The target is a chemotaxis protein from Campylobacterales, possibly a single domain of it. Its site is largely helical, with a hydrophobic patch bordered by acidic residues, and the binder is a nanobody. All structures and binding effects here are predicted by computation, not measured.

Target sequence: MAIDNSSYDSLENTYVKIQEFFDKNQLKAEHSAMIVKHEELAELLESFDVEALEEQSKDINALHKQLDEIKEVSEKIVENLNDVGDSVSSATKVASGLDEVFLKITKIIV

Starting nanobody: QVQLQESGGGLVQAGGSLRLSCAASGSSGPPFMMGWYRQAPGKQREFVAISIFSITTYAGSVKGRFTISRDNAKNTVYLQMNSLEPEDTAVYYCNVKHGKEKYWGQGTQVTVSA

Predicted structure:
Amino acid sequence: MAIDNSSYDSLENTYVKIQEFFDKNQLKAEHSAMIVKHEELAELLESFDVEALEEQSKDINALHKQLDEIKEVSEKIVENLNDVGDSVSSATKVASGLDEVFLKITKIIV
Amino acid sequence: QVQLQESGGGLVQAGGSLRLSCAASGSSGPPFMMGWYRQAPGKQREFVAISIFSITTYAGSVKGRFTISRDNAKNTVYLQMNSLEPEDTAVYYCNVKHGKEKYWGQGTQVTVSA
Repeated sequence: MAIDNSSYDSLENTYVKIQEFFDKNQLKAEHSAMIVKHEELAELLESFDVEALEEQSKDINALHKQLDEIKEVSEKIVENLNDVGDSVSSATKVASGLDEVFLKITKIIV
Repeated sequence: QVQLQESGGGLVQAGGSLRLSCAASGSSGPPFMMGWYRQAPGKQREFVAISIFSITTYAGSVKGRFTISRDNAKNTVYLQMNSLEPEDTAVYYCNVKHGKEKYWGQGTQVTVSA
């Protein structure tokens, strides 16, 4: 069965969009969580392997649903970056969204 | 190749505490995922706790009693085990995953006497 990498592609896009945010904005101490979690997202992307997850899965339909949820959270992070408003509020929402991604990953790989 | 060294097991009375350690070496940085599994005699190996970055997940049977933590400078994961029960008796294994590869330690025995 062909591997659907849309969840990976979404996380990679989120990584790129966060980097663009850093390039466009003067960073302050309030952005520290976002900066740390952006680096963690890079590490996740290096280890994220949909084919390996499918090979290990006892329930492929549940796995695909979980991957779709990760994709949805990832897309919401990009939406929060695009909001016109307080850049500190955007950083907080992005950091929380990245933690939600990481939590969902822990549920997949146990 | 990652090499794992567990320590901290032993014999303890019910209600007691132990702290397990697992040091990882041979990786090009902190492992993405570090965790603990256990195997009691005659049973299958079961999940105990896992950590990716600062995010942790626990098996229901140990939640509230066990705490996983990491020291990324030492590439070491810890399992603080409080309020130990005889049912916690098992060999505890450190597990590290990096991409498609997973590594297991040799295990450390935990024995909880009534």

Numbering is sequential along each chain, not by an antibody scheme. Every mutation is in the nanobody, and each step modifies the template, the best design so far.

What does Phe32Trp/Phe53Asn do? Phe32 in CDR1 rests on target Leu44 and Ser47, and Phe53 in CDR2 on target Glu40, Glu43 and Phe102. Predicted affinity decreases sharply. No reliable pose emerges, but tryptophan may crowd the site while asparagine gives up aromatic packing.

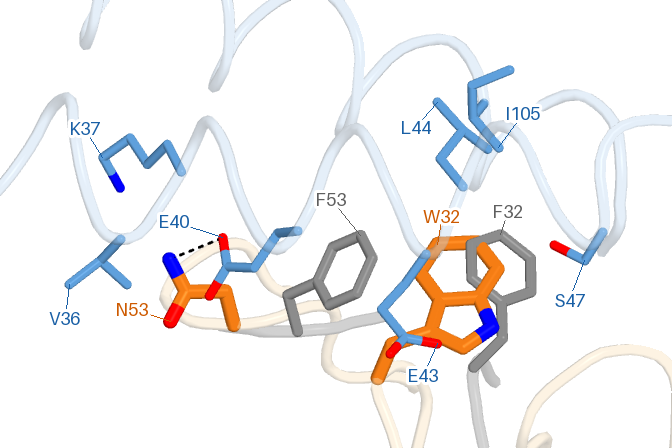
Phe32Trp/Phe53Asn near target Glu40, Leu44 and Ser47, with old side chains gray, new ones orange and target residues blue. In every panel, a dashed line is a polar contact in that particular model; the description keeps to bonds found in a majority of the models.

How does Ser54Asn/Thr56Asn fare? These CDR2 residues only graze target Lys37 and Leu103, respectively. The variant ranks far lower. It has no dependable pose, and such faint original contacts do not explain the loss.

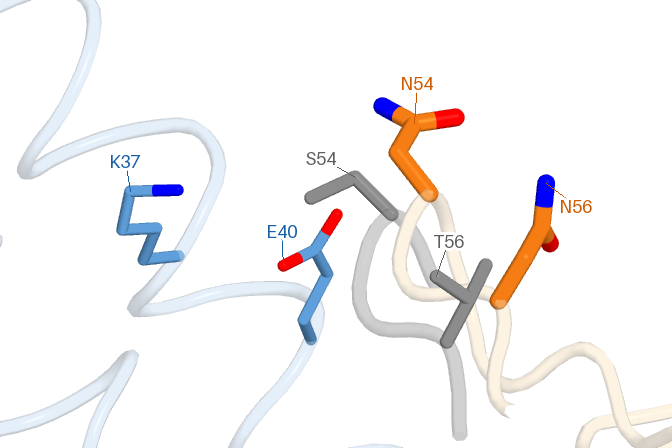
Ser54Asn/Thr56Asn with target Lys37 and Glu40.

What about Phe32Tyr/Ser54Phe/Ile55Asp? Phe32 meets target Leu44 and Ser47, Ser54 brushes target Lys37, and CDR2's Ile55 lies against target Asp99, Phe102 and Leu103. Predicted affinity falls steeply, and the placement becomes uncertain. An aspartate facing hydrophobic residues and another acid is one plausible cause.

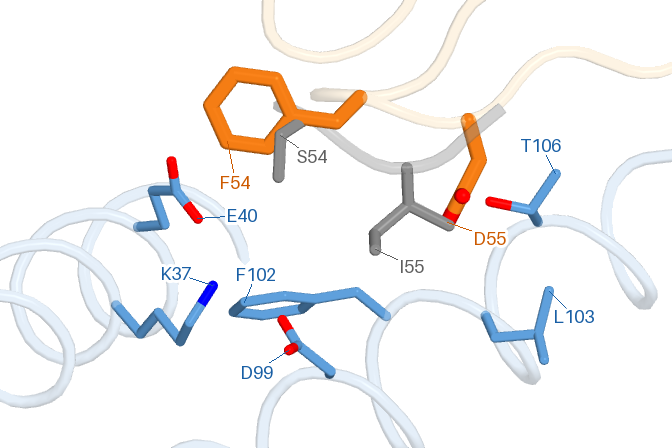
Ile55Asp and Ser54Phe with target Lys37, Asp99, Phe102 and Leu103.

Where does Phe32Tyr/Ile55Arg/Lys100Gly lead? Besides replacing the same packing residues at 32 and 55, it removes CDR3's Lys100, which forms a salt bridge with target Asp49. It ranks much lower, with no trustworthy pose. Position 55 may dislike either charge, though the recurring Tyr32 or the missing lysine could also be responsible.

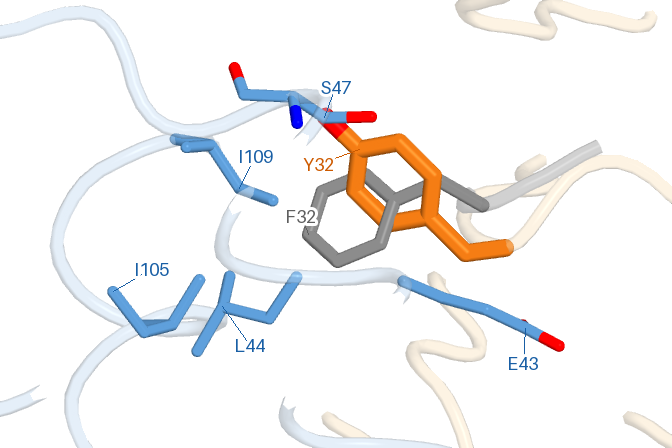
Phe32Tyr, laid onto the template's pose, near target Leu44 and Ser47.

What comes of Ile52Val/Phe53His/His98Asn? CDR2's Ile52 contacts target Phe102, Ile105 and Thr106, Phe53 covers target Glu40, Glu43 and Phe102, and CDR3's His98 has no stable partner. A large decrease in predicted affinity follows. The pose is unresolved, but histidine may be too polar to stand in for phenylalanine.

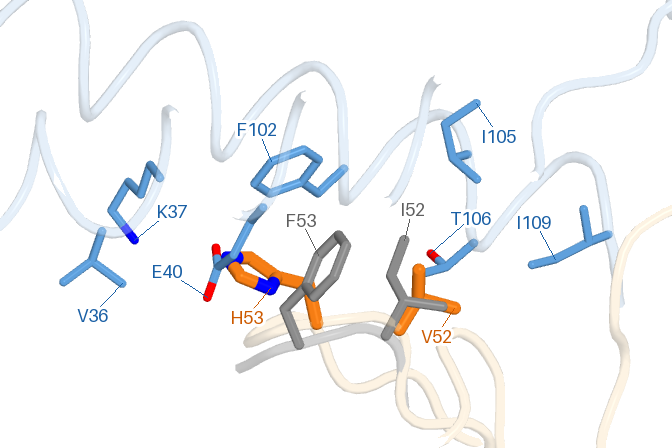
Ile52Val/Phe53His, laid onto the template's pose, near target Glu40, Phe102 and Ile105.

And Phe53Asn/Thr56Arg? It replaces the ring on target Glu40, Glu43 and Phe102 and the threonine that skims target Leu103. The design ranks far lower and cannot be placed reliably. Losing the ring is a likely cause, though the arginine may contribute.

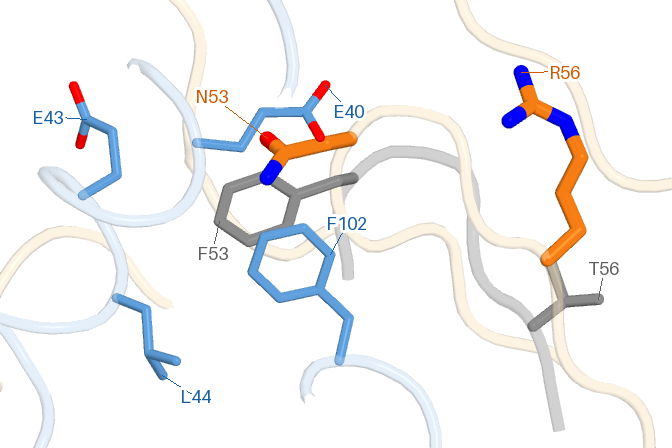
Phe53Asn/Thr56Arg with target Glu40, Glu43 and Phe102.

What is the effect of Ile52Val/Lys100Arg? Ile52 sits on target Phe102, Ile105 and Thr106, while Lys100 pairs with target Asp49. Predicted affinity is about unchanged, and the template stays. Val52 reaches only target Thr106, and Arg100 preserves the salt bridge. Both mutations keep the original chemistry, which probably makes them tolerable.

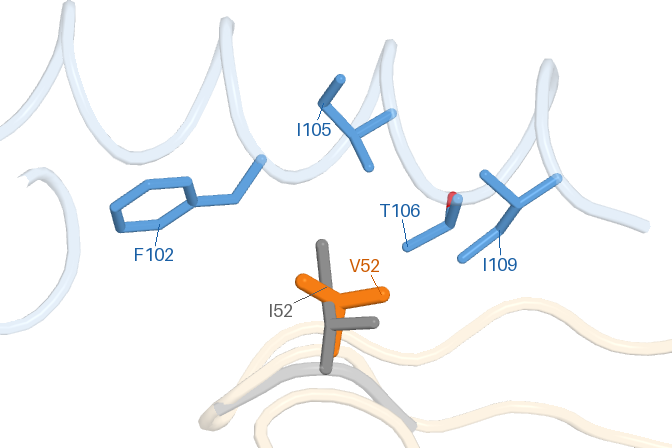
Ile52Val with target Phe102, Ile105 and Thr106.

How does Phe53Tyr/Thr57Asn/Gly99Ile compare? Phe53 lies on target Glu40, Glu43 and Phe102, CDR2's Thr57 hydrogen-bonds to target Thr106, and CDR3's Gly99 grazes target Ser47. The variant ranks lower. Tyr53 adds hydrogen bonds to target Glu43 and the Glu40 backbone, and Ile99 packs around target Ser47, Phe48 and Asp49. However, Asn57 trades its hydrogen bond for contact with target Leu103, and nanobody Ile52 leaves target Ile105. These losses may outweigh the additions.

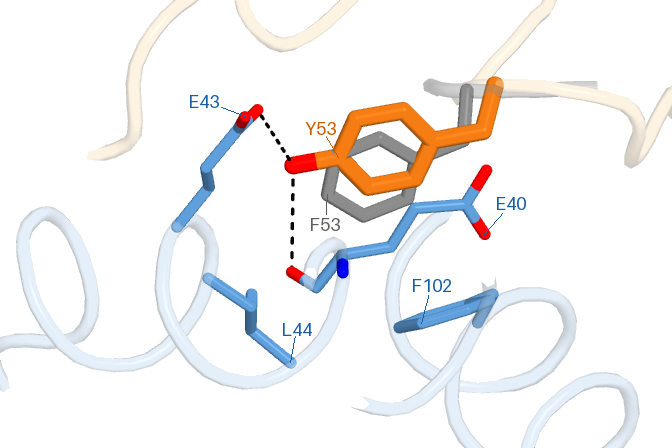
Phe53Tyr with target Glu40, Glu43 and Phe102.

What happens with Ile52Val/Gly99Lys? Ile52 touches target Phe102, Ile105 and Thr106, whereas Gly99 hardly reaches target Ser47. Predicted affinity increases, and this becomes the template. Lys99 forms salt bridges with target Glu43 and Glu46 and a backbone hydrogen bond to target Ser47. Val52 retains target Ile105 and Thr106, while nanobody Phe32 gains target Ile105 and Ile109. Since Val52 also appears in the neutral pair above, the lysine's match to this acidic edge is the likelier source of the gain.

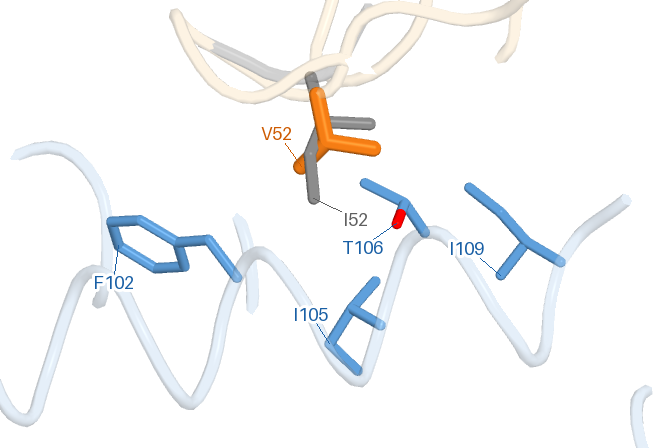
Ile52Val with target Phe102, Ile105 and Thr106.

What does Phe53Val/Lys97Asp bring? Phe53 now spans target Glu40, Glu43, Leu44 and Phe102, and CDR3's Lys97 lightly touches target Ile109. The ranking drops a long way. Val53 keeps only target Glu40 and Phe102, Asp97 grazes target Ser47, and nanobody Phe32, Met33 and Ile50 lose some packing. Valine seems too small here, and an added acid may suit this acidic site poorly.

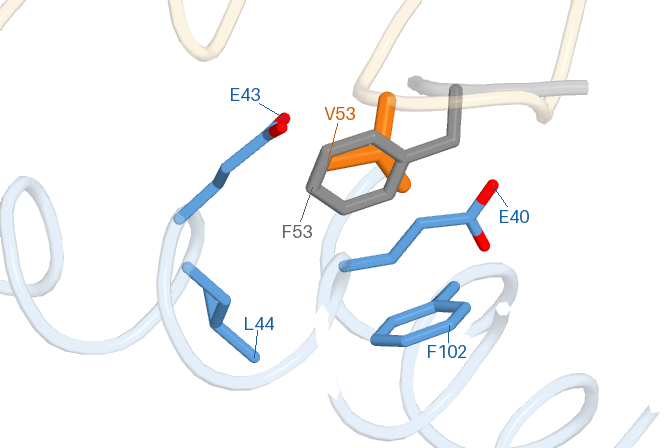
Phe53Val with target Glu40, Glu43, Leu44 and Phe102.

How does Pro30Leu/Phe32Leu/Ile55Val turn out? CDR1's Pro30 has no lasting contact, Phe32 covers target Leu44, Ser47, Ile105 and Ile109, and Ile55 meets target Asp99, Phe102 and Leu103. It ranks higher, and all three mutations carry forward. Leu30 reaches target Glu43, Leu32 keeps target Leu44 and Ser47, Val55 holds the same partners, and nanobody Val52 regains target Phe102. Smaller hydrophobic side chains may let the loops settle better, but no mutation is isolated.

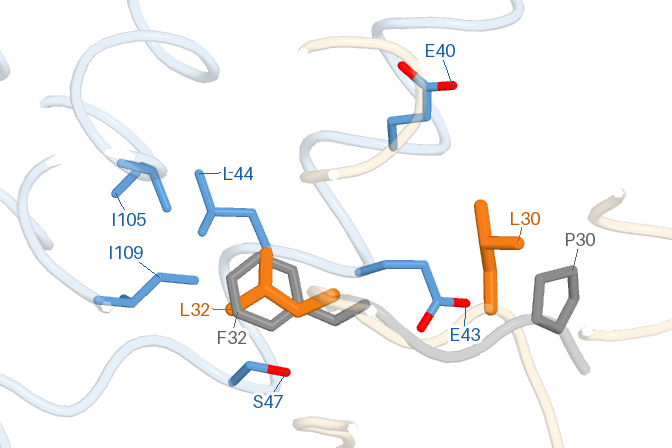
Phe32Leu and Pro30Leu with target Glu43, Leu44 and Ser47.

What follows from Met33Gly/Thr57Asn/Lys102Glu? CDR1's Met33 rests on target Ile109, Thr57 hydrogen-bonds to target Thr106, and CDR3's Lys102 to target Gln56. Predicted affinity increases, giving a new template. Gly33 and Glu102 make no steady contacts, but nanobody Leu32 now reaches target Ile109. Unlike its earlier appearance, Asn57 both hydrogen-bonds to target Thr106 and packs against it. This closer fit may help, though the credit cannot be divided.

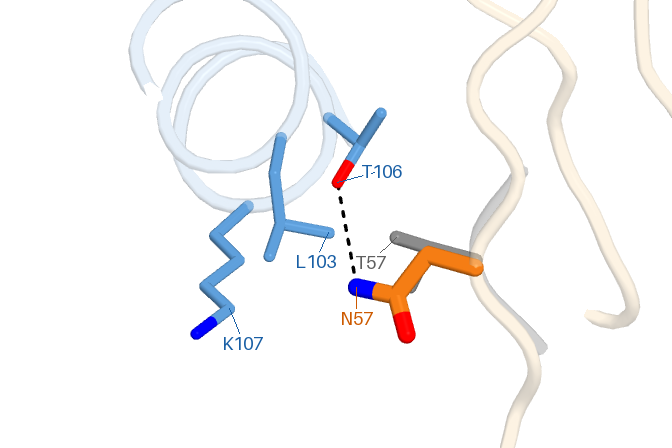
Thr57Asn with target Leu103, Thr106 and Lys107.

What about Leu32Phe/Asn57Gln? Leu32 contacts target Leu44, Ser47 and Ile109, and Asn57 bonds to target Thr106. This pair ranks far lower. Phe32 adds target Ile105, but Gln57 merely brushes target Thr106 and Lys107. Glutamine may be too long to preserve the hydrogen bond, although the restored ring could share the blame.

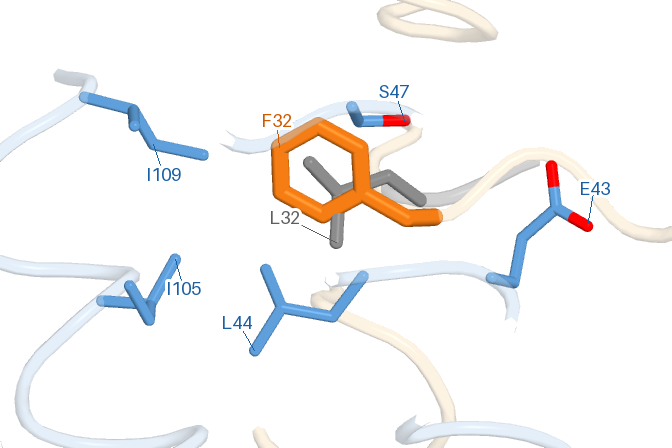
Leu32Phe with target Leu44, Ser47, Ile105 and Ile109.

How does Val52Tyr/Phe53Asn fare? Val52 fits against target Phe102, Ile105 and Thr106, and Phe53 against target Glu40, Glu43 and Phe102. Predicted affinity decreases greatly. Tyr52 extends to target Ile109, while Asn53 loses target Glu43. Nanobody Ser54 gains hydrogen bonds, but nanobody Leu32, Val55 and Asn57 each lose a packing contact. Moving the bulk from 53 to 52 probably shifts CDR2 on the helices.

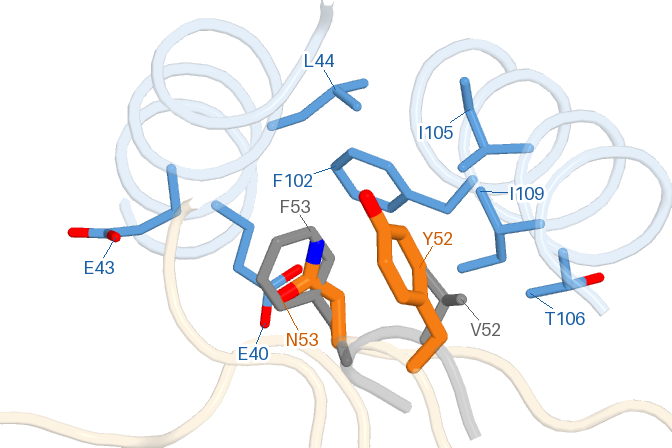
Val52Tyr/Phe53Asn with target Glu40, Phe102, Ile105 and Ile109.

Where does Leu32Asn/Ile50Leu land? Leu32 lies on target Leu44, Ser47 and Ile109, and CDR2's Ile50 on target Thr106, Ile109 and Val110. It ranks much lower. Asn32 swaps its packing for a hydrogen bond to target Ser47, Leu50 misses target Val110, and nanobody Asn57 and Lys99 lose hydrogen bonds. The polar bond, even with nanobody Lys100 bridging to target Asp49, apparently cannot repay these losses.

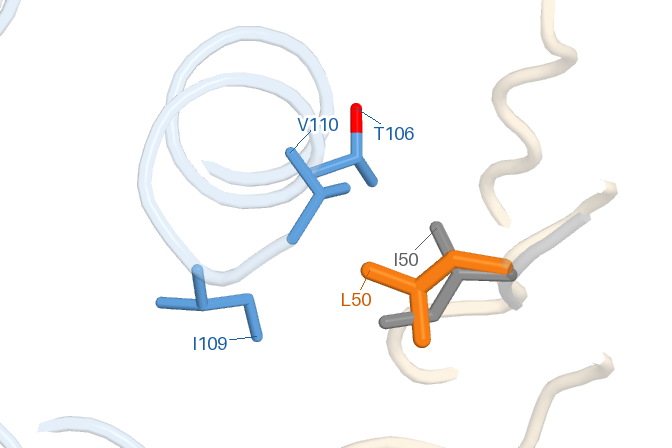
Ile50Leu with target Thr106, Ile109 and Val110.

What does Leu32Phe/Val52Tyr/Lys99Ala do? Leu32 touches target Leu44, Ser47 and Ile109, Val52 touches target Phe102, Ile105 and Thr106, and Lys99 pairs with target Glu43 and Glu46. Predicted affinity decreases. Phe32 retains only target Ser47, and Ala99 forfeits the salt bridges. Tyr52 again reaches target Ile109 while neighboring CDR2 residues lose packing, so crowding and lost charge pairing may both matter.

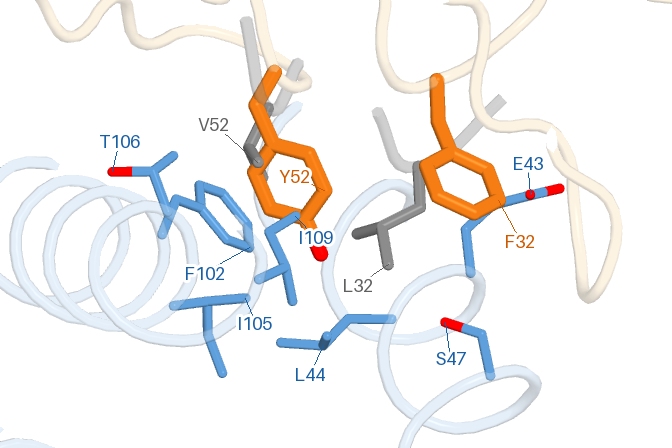
Val52Tyr and Leu32Phe with target Ser47, Phe102, Ile105 and Ile109.

The best design is therefore the template carrying Pro30Leu/Phe32Leu/Met33Gly/Ile52Val/Ile55Val/Thr57Asn/Gly99Lys/Lys102Glu. It ranks far higher than the start, and its interface is predicted with confidence.

Final nanobody: QVQLQESGGGLVQAGGSLRLSCAASGSSGLPLGMGWYRQAPGKQREFVAISVFSVTNYAGSVKGRFTISRDNAKNTVYLQMNSLEPEDTAVYYCNVKHKKEEYWGQGTQVTVSA

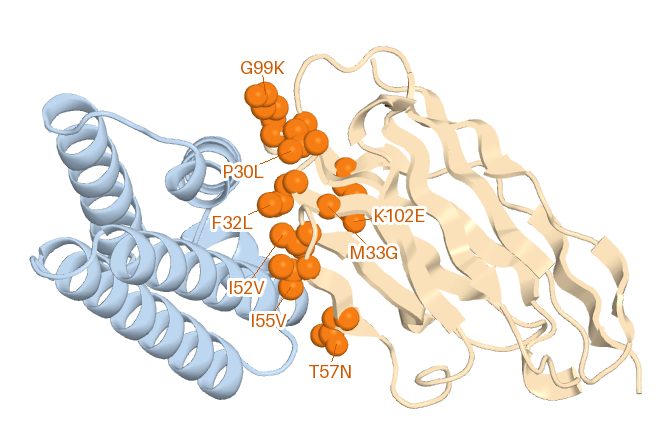
The final complex, with the target pale blue, the nanobody pale orange and side chains that differ from the start as orange spheres.

For this target, the predictions favor compact hydrophobic side chains over the patch: nanobody Leu32 on target Leu44 and Ile109, Ile50 and framework Phe47 on target Val110, Val52 on target Ile105 and Thr106, and Val55 on target Phe102 and Leu103. They favor phenylalanine at nanobody position 53, across target Glu40, Glu43 and Phe102, and a short hydrogen-bonding residue at 57, facing target Thr106. CDR3 does best with positive charge, with Lys99 pairing with target Glu43 and Glu46, lysine or arginine at 100 beside target Asp49, and Lys97 retained by target Ile109.

Although the mutations always come in groups, the predictions argue against replacing nanobody Phe53, or placing tryptophan, tyrosine or asparagine at 32, tyrosine at 52, a charge at 55, glutamine at 57 or an acid at 97. New hydrogen bonds that come at the cost of existing packing are not favored.